The target is the Peptidase M41 domain-containing protein of Burkholderia aenigmatica.

Target sequence: MDYHSEEQIAARELRVAAYHEAGHKAICERFGGTGDAVVWRNRRRAPDEAAWLGQFRMRVCPQAMHVAWSASGFQVEPLPLNWNVLFGMAGLVAEEILSGDTDDDAEVVTYNLYVRISTGQASKSDLAEMGIRDINDFELDNEVVGEGVRLLREVWATVEREAERLIAAAARE

Starting minibinder sequence: KTIVRITKDTSVDDLIKEFKELLAEAEDPKEKLTFEMLIGVAEGEKAKGNEKLSPEAFYSVEVLGDVLEYYFPELLEWYFED

Here is the predicted structure of the unmutated complex.
Amino acid sequence: MDYHSEEQIAARELRVAAYHEAGHKAICERFGGTGDAVVWRNRRRAPDEAAWLGQFRMRVCPQAMHVAWSASGFQVEPLPLNWNVLFGMAGLVAEEILSGDTDDDAEVVTYNLYVRISTGQASKSDLAEMGIRDINDFELDNEVVGEGVRLLREVWATVEREAERLIAAAARE
Amino acid sequence: KTIVRITKDTSVDDLIKEFKELLAEAEDPKEKLTFEMLIGVAEGEKAKGNEKLSPEAFYSVEVLGDVLEYYFPELLEWYFED
């Protein structure tokens, strides 16, 4: 029987929140954008709420950057039409990679994301980026989720660095 | 710290001149590339016969300025007026 103190649970939730937001940041930057990840303690949480909250605050949107790049006359790889779907899922996919339970298998990750989204575990902003309007009636494409896993693995050292920065900053609060 | 001030009334010729001066002082490759992009936007407007940035080009200059402030906040401060 596993017993976890409130401190152990909170520390785990901090780590999960940090990796979630670091995933968003890393994918945003991979597509040319910029932004800041933040985490903070949920001081007024209800018993069933997370101890730590997070947000990614986009500064330069990848789409805006690509318009500017095109206006400059430089050739650059096109921004994928689904960049915002990949960005929107990045937090949850980072959590799946962090868990170590999926072996990065796209079908397993897709199933886990489906369960989490359909049970209300995705933020409204992430749902909006993924184009999900109804958590009771949506689809996830294995190839798109697999691309999300591949992209996050490509930049995983950056995700780890940012997440550990967030955790360290939170400890100093 | 260098202050770059850009308005809707700033001429494309003045922008090209200022961006080329800033490029000449830039040391970081990312900084250099971003100024080359800024020059490209302004030269594109000049090639179209525009004396001032179009709204679309002004927005693109704003975006590139935000990139420079994000990566090099100790070197540059951008100031935009609509």

All structures and binding effects described here come from computation, not experiment.

Round 1 applies p.Leu33Ile + p.Met37Tyr + p.Tyr70Asn to the starting binder. In its second helix, Leu33 and Met37 touch target Trp69 and Phe74, with Met37 also reaching target Ser72. In its third, Tyr70 rests on target Thr34 and hydrogen-bonds to the target Gly35 backbone. These mutations are predicted to strongly disfavor binding. The variant cannot be placed reliably on the target, perhaps because two separate patches are disturbed at once.

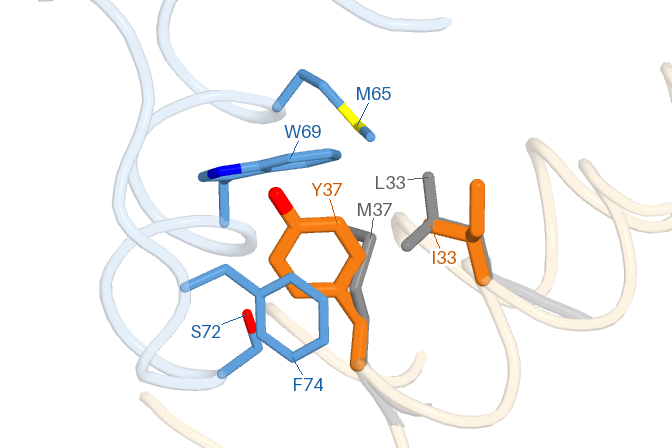
Binder p.Met37Tyr + p.Leu33Ile overlaid on the earlier pose near target Trp69 and Phe74, with old side chains gray, new ones orange and target residues blue. In every panel, a dashed line is a polar contact in that particular model; the description keeps to bonds found in a majority of the models.

Round 2 tests p.Ser60Val + p.Tyr71Phe + p.Leu76Phe. In the binder's third helix, Ser60 meets target Ala68 and Tyr71 meets target Thr34; binder Leu76 has no stable target contact. The set seems to hurt predicted binding. Binder Val60 adds target Ala71, Phe71 retains target Thr34, and Met37 gains a backbone hydrogen bond with target Ser72. However, binder Leu33, Val41 and Val63 lose target Trp69, Ala71 and Met65, respectively, suggesting that the branched valine shifts how the helices sit.

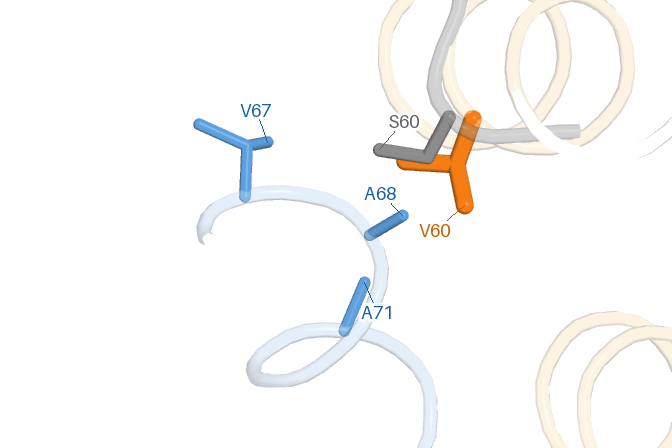
Binder p.Ser60Val beside target Val67, Ala68 and Ala71.

Round 3 introduces p.Gly40Leu + p.Leu64Val. Binder Gly40, in the second helix, grazes target Ala71 and Ser72, while Leu64, in the third, lies against target Met65 and Ala68. The computed result is a large loss relative to the best design so far. No dependable binding arrangement emerges; leucine may crowd the target helix, or the shorter valine may leave a gap.

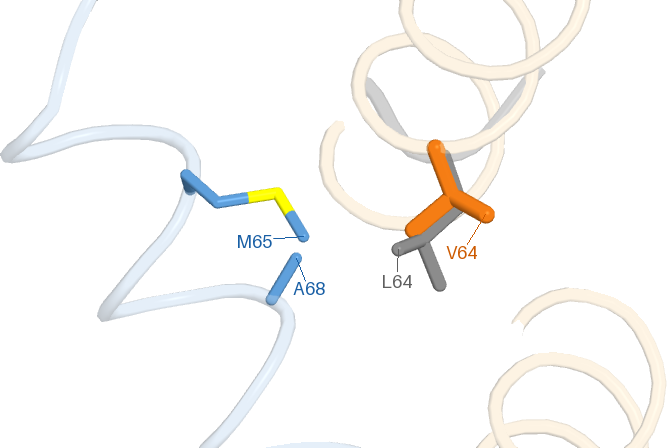
Binder p.Leu64Val overlaid on the earlier pose near target Met65 and Ala68.

Round 4 makes p.Met37Arg + p.Leu64Trp, replacing binder residues that between them cover target Met65, Ala68, Trp69, Ser72 and Phe74. Predicted affinity worsens sharply. The binder's position becomes uncertain, plausibly because this largely nonpolar surface accommodates a charge or a bulky indole poorly.

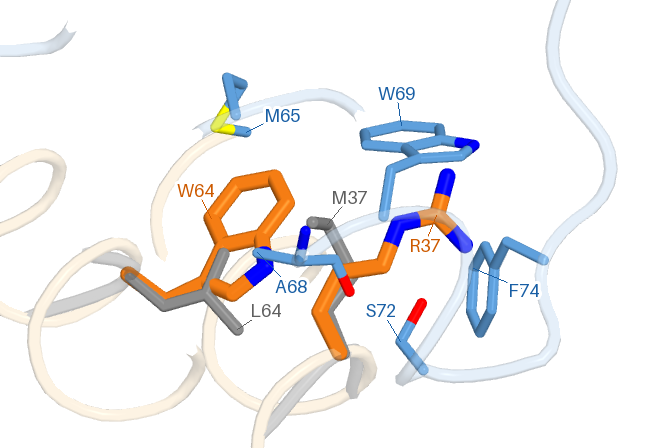
Binder p.Met37Arg + p.Leu64Trp overlaid on the earlier pose near target Met65, Trp69 and Phe74.

Round 5 alters the same binder residues, and thus the same contacts, with p.Met37Ile + p.Leu64Gly. The pair is expected to heavily disfavor binding. No trustworthy complex results. Glycine removes a hydrophobic side chain and tends to destabilize helices, while isoleucine lacks methionine's reach; either could contribute.

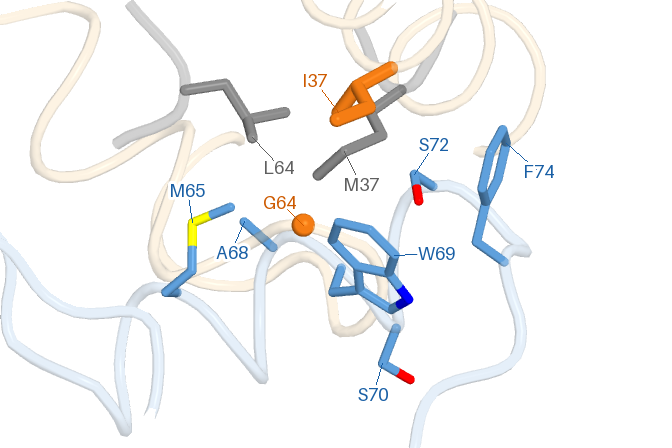
Binder p.Met37Ile + p.Leu64Gly overlaid on the earlier pose near target Met65, Ala68, Trp69 and Phe74.

Round 6 tests p.Ser60Ala + p.Glu62Gln in the binder's third helix, where Ser60 touches target Ala68 and Glu62 makes no lasting target contact. The pair seems to help predicted binding and is carried forward. Binder Ala60 stays on target Ala68 and Tyr59 gains target Val67, although binder Leu33 loses target Trp69. Alanine favors helices and probably suits the opposing methyl group better than a hydroxyl does, but removing the charge at binder position 62 may also matter.

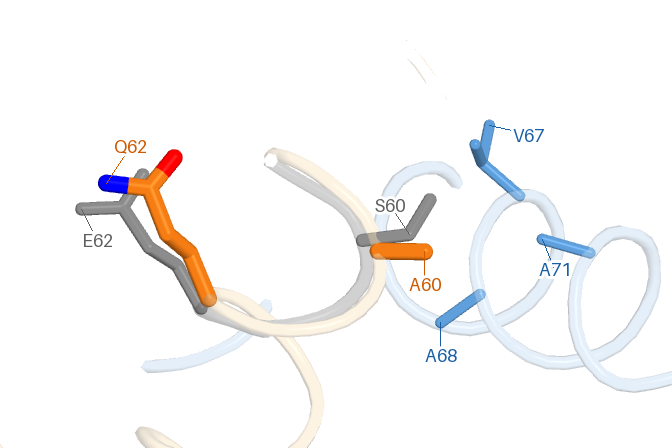
Binder p.Ser60Ala + p.Glu62Gln with target Val67, Ala68 and Ala71.

Round 7 introduces p.Val12Ile + p.Glu51Lys + p.Tyr59Phe. Of these binder residues, only third-helix Tyr59 consistently touches the target, at Val67. The computed result is approximate parity with the best design so far, which is retained. Binder Phe59 contacts target Ala64 and Val67, and the other two remain off the interface, suggesting that the tyrosine hydroxyl is dispensable.

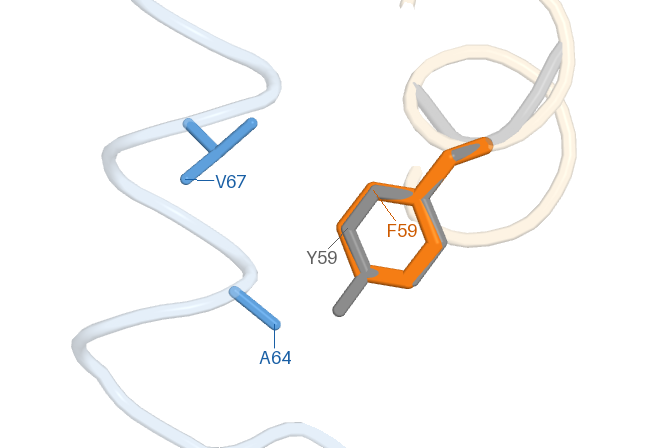
Binder p.Tyr59Phe beside target Ala64 and Val67.

Round 8 makes p.Leu22Arg + p.Glu56Ile + p.Tyr59Phe. Binder Leu22, in the first helix, and Glu56, in the third, have no persistent target partners, whereas Tyr59 touches target Val67. Predicted affinity improves, and all three mutations are kept. Binder Phe59 again meets target Ala64 and Val67, Ile56 brushes that same valine, and Arg22 stays off the interface. Because the phenylalanine brought no gain in round 7, its new companions may be responsible, perhaps through isoleucine extending the nonpolar face, though so light a contact explains little.

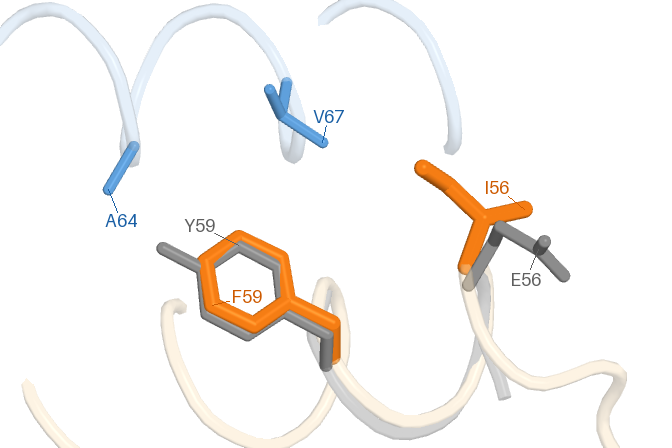
Binder p.Tyr59Phe + p.Glu56Ile beside target Ala64 and Val67.

Round 9 applies p.Ala60Val + p.Tyr70Trp. Binder Ala60 sits on target Ala68. Binder Tyr70 now lies against target Thr34, Gly35 and Arg59, hydrogen-bonding to the target's Gly35 backbone and Asp36. These mutations are predicted to strongly disfavor binding. No reliable placement is found, possibly because one or both enlarged side chains exceed the available space.

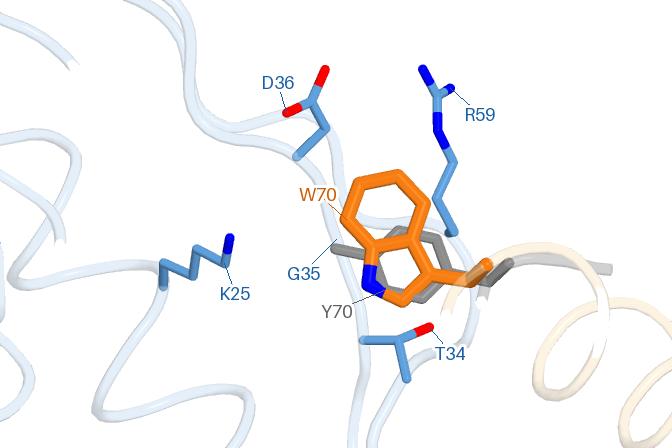
Binder p.Tyr70Trp with target Thr34, Gly35, Asp36 and Arg59.

Round 10 tests p.Gly40His + p.Val41Phe + p.Phe59Ile. Binder Val41 rests on target Ala71 and Ser72, which Gly40 only skims, and binder Phe59 covers target Ala64 and Val67. The set seems to hurt modelled binding badly. The bound geometry is unresolved; two adjacent rings may hold the second helix away, and isoleucine may not span the patch that phenylalanine covers.

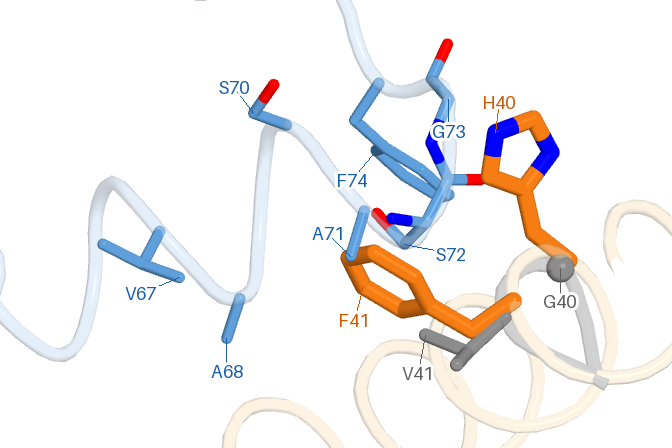
Binder p.Val41Phe + p.Gly40His overlaid on the earlier pose near target Ala71 and Ser72.

Round 11 introduces p.Leu33Phe + p.Leu64Trp + p.Tyr70Ser. Binder Leu33 touches target Phe74, Leu64 touches target Met65 and Ala68, and Tyr70 holds the target strands around Gly35. The computed result is a large loss against the best design so far. Binder Phe33 switches to target Trp69. Binder Trp64 also adds that residue, plus hydrogen bonds to target Ser72 and the target Ala68 backbone. Yet binder Ser70 keeps only target Arg59, while binder Val67 and Tyr71 lose target Val60 and Thr34, respectively. Gains on the target helix apparently cannot offset losses on its strands.

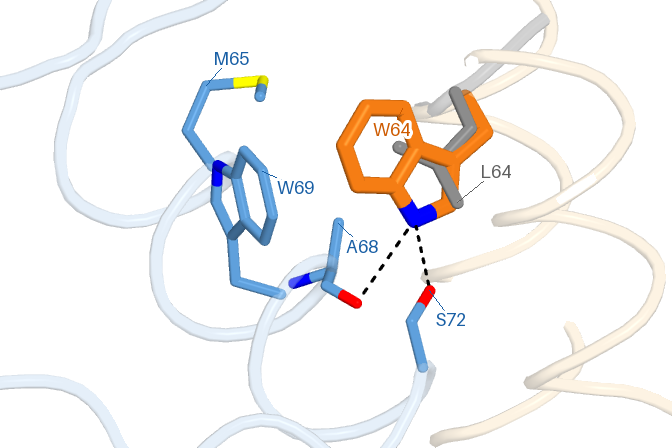
Binder p.Leu64Trp with target Met65, Ala68, Trp69 and Ser72.

Round 12 makes p.Thr10Ser + p.Gly40Asn. Binder Thr10 occupies a loop outside the interface, and Gly40 lightly touches target Ala71 and Ser72. Predicted affinity is roughly maintained, and neither mutation is kept. Binder Asn40 rests on target Ser72 and hydrogen-bonds to its backbone, but binder Leu64 loses target Met65, so the effects may cancel.

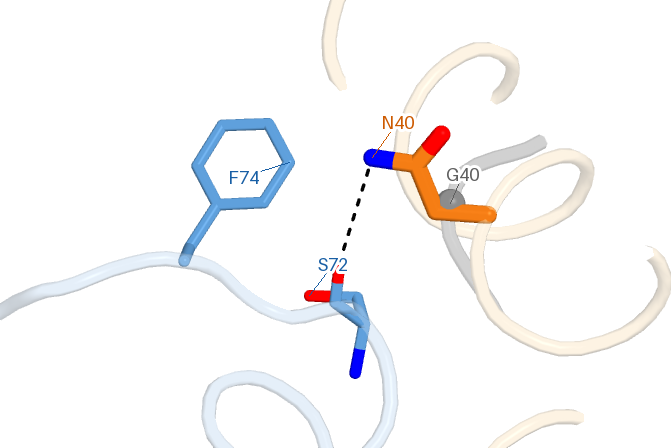
Binder p.Gly40Asn beside target Ser72 and Phe74.

Round 13 applies p.Leu33Phe + p.Val63Tyr + p.Tyr71Lys. Binder Val63, in the third helix, nestles among target Ala64, Met65 and Ala68; binder Leu33 and Tyr71 touch target Phe74 and Thr34, respectively. The combination is expected to greatly disfavor binding. It yields no credible docking, and a tyrosine too large for the central valine's space is one possible cause.

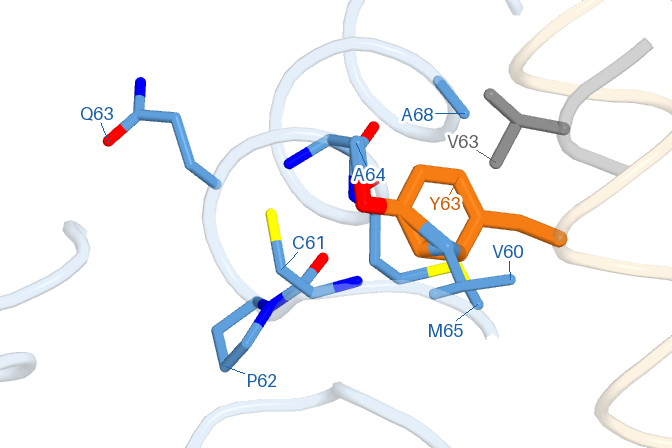
Binder p.Val63Tyr with target Ala64, Met65 and Ala68.

Round 14 tests p.Ile56Gln + p.Ala60Ser + p.Tyr71Ser. Binder Ile56 grazes target Val67, Ala60 meets target Ala68, and Tyr71 meets target Thr34. The set seems to hurt predicted binding severely. Binder Ser60 preserves its contact, but Gln56 and Ser71 hold none, and binder Phe59 loses target Val67. The polar replacements probably leave too little hydrophobic surface along the third helix.

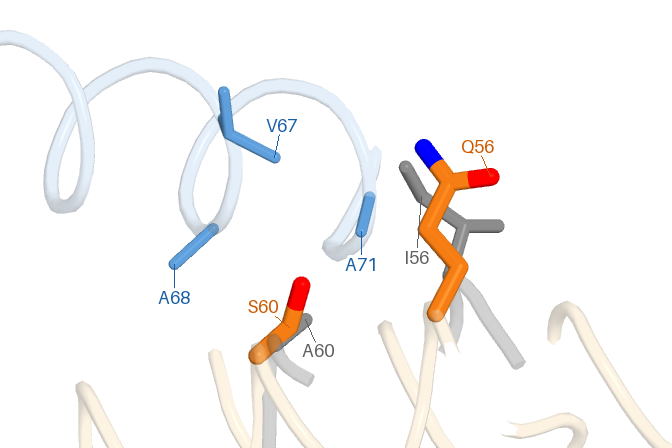
Binder p.Ala60Ser + p.Ile56Gln with target Val67, Ala68 and Ala71.

Round 15 introduces p.Leu33Pro + p.Val41Asn into the binder's second helix, where Leu33 contacts target Phe74 and Val41 contacts target Ala71 and Ser72. Computed binding falls far below that of the best design so far. Binder Pro33 disengages, Asn41 retains only target Ser72, and binder Val67 loses target Val60. Proline may distort the helix, compounding the loss of nonpolar packing.

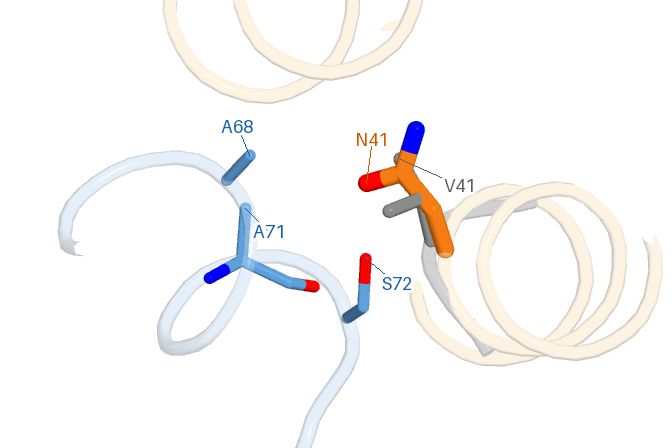
Binder p.Val41Asn beside target Ala68, Ala71 and Ser72.

Round 16 makes p.Leu33Tyr + p.Met37Gln + p.Phe59Val. Binder Leu33 touches target Phe74, Met37 spans target Trp69, Ser72 and Phe74, and Phe59 covers target Ala64 and Val67. Predicted affinity worsens greatly. Binder Tyr33 and Gln37 reach only target Phe74, Val59 finds no stable partner, and binder Leu64 loses target Met65. Glutamine may be too polar for the aromatic patch, and valine too short to replace a ring.

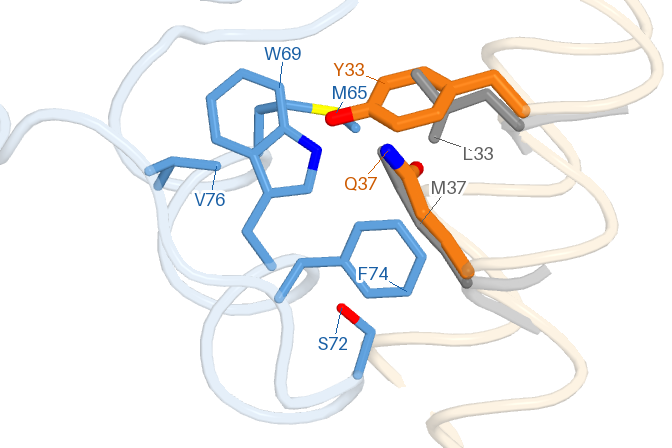
Binder p.Met37Gln + p.Leu33Tyr with target Trp69, Ser72 and Phe74.

Round 17 applies p.Glu36Ala + p.Gly40Ser + p.Tyr70Phe. Binder Glu36 skims target Phe74, Gly40 skims target Ala71 and Ser72, and Tyr70 lies on the target strands, hydrogen-bonding to target Gly35 and Asp36. The predicted influence on binding is about neutral, and the set is not adopted. Binder Ala36 loses contact, Ser40 hydrogen-bonds to the target Ser72 backbone, and Leu64 loses target Met65. Binder Phe70 covers target Thr34, Gly35, Asp36 and Arg59 without hydrogen bonds, suggesting that the ring matters more than the hydroxyl, although the serine could be compensating.

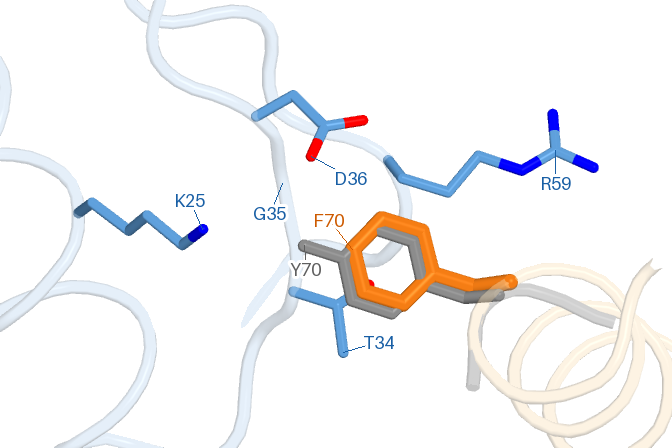
Binder p.Tyr70Phe with target Thr34, Gly35, Asp36 and Arg59.

Round 18 tests p.Gly40Glu + p.Tyr70Arg + p.Tyr71Phe. Binder Gly40 borders target Ala71 and Ser72, both tyrosines touch target Thr34, and Tyr70 also engages target Gly35, Asp36 and Arg59. The set seems to hurt modelled binding badly. No convincing complex forms; the new arginine may be repelled by target Arg59, and the glutamate may be costly to bury.

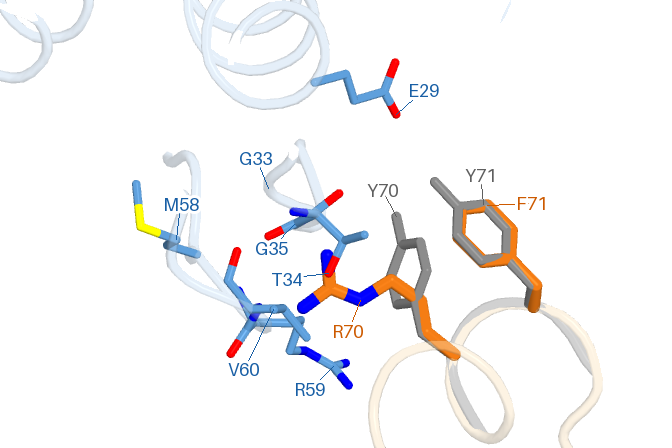
Binder p.Tyr70Arg + p.Tyr71Phe overlaid on the earlier pose near target Thr34, Gly35 and Arg59.

The best design overall comes from round 8 and carries p.Leu22Arg + p.Glu56Ile + p.Tyr59Phe + p.Ser60Ala + p.Glu62Gln. It is predicted to bind far better than the start, with a confidently modelled interface.

Final sequence: KTIVRITKDTSVDDLIKEFKERLAEAEDPKEKLTFEMLIGVAEGEKAKGNEKLSPIAFFAVQVLGDVLEYYFPELLEWYFED

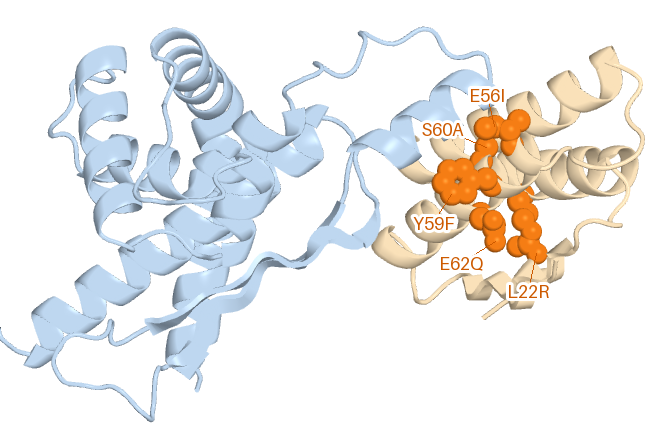
The whole final complex, with the target pale blue, the binder pale orange and side chains that differ from the start as orange spheres.

For this target, the predictions favor two binder helices presenting a closely fitted, mostly nonpolar face, although every mutation was made in combination and individual preferences remain inferences. At the center, a small Ala60 and the aliphatic Val63 and Leu64 surround target Ala68, while binder Val67 bridges target Val60 and Met65. Binder Leu33, Met37 and Val41 supply hydrophobic cover for target Trp69, Ala71, Ser72 and Phe74. Six-membered aromatic rings are favored at binder position 59, over target Ala64 and Val67, and at positions 70 and 71, where tyrosines meet the target strands. Binder position 40 appears to accept glycine, serine or asparagine.

The predictions disfavor sets that enlarge binder positions 60 or 63, resize Leu64, replace Leu33, Met37 or Val41, remove any of the three rings, or put tryptophan at position 70 or leucine, histidine or glutamate at position 40. They favor modest adjustments that keep the binder on both the target's helix and its strands.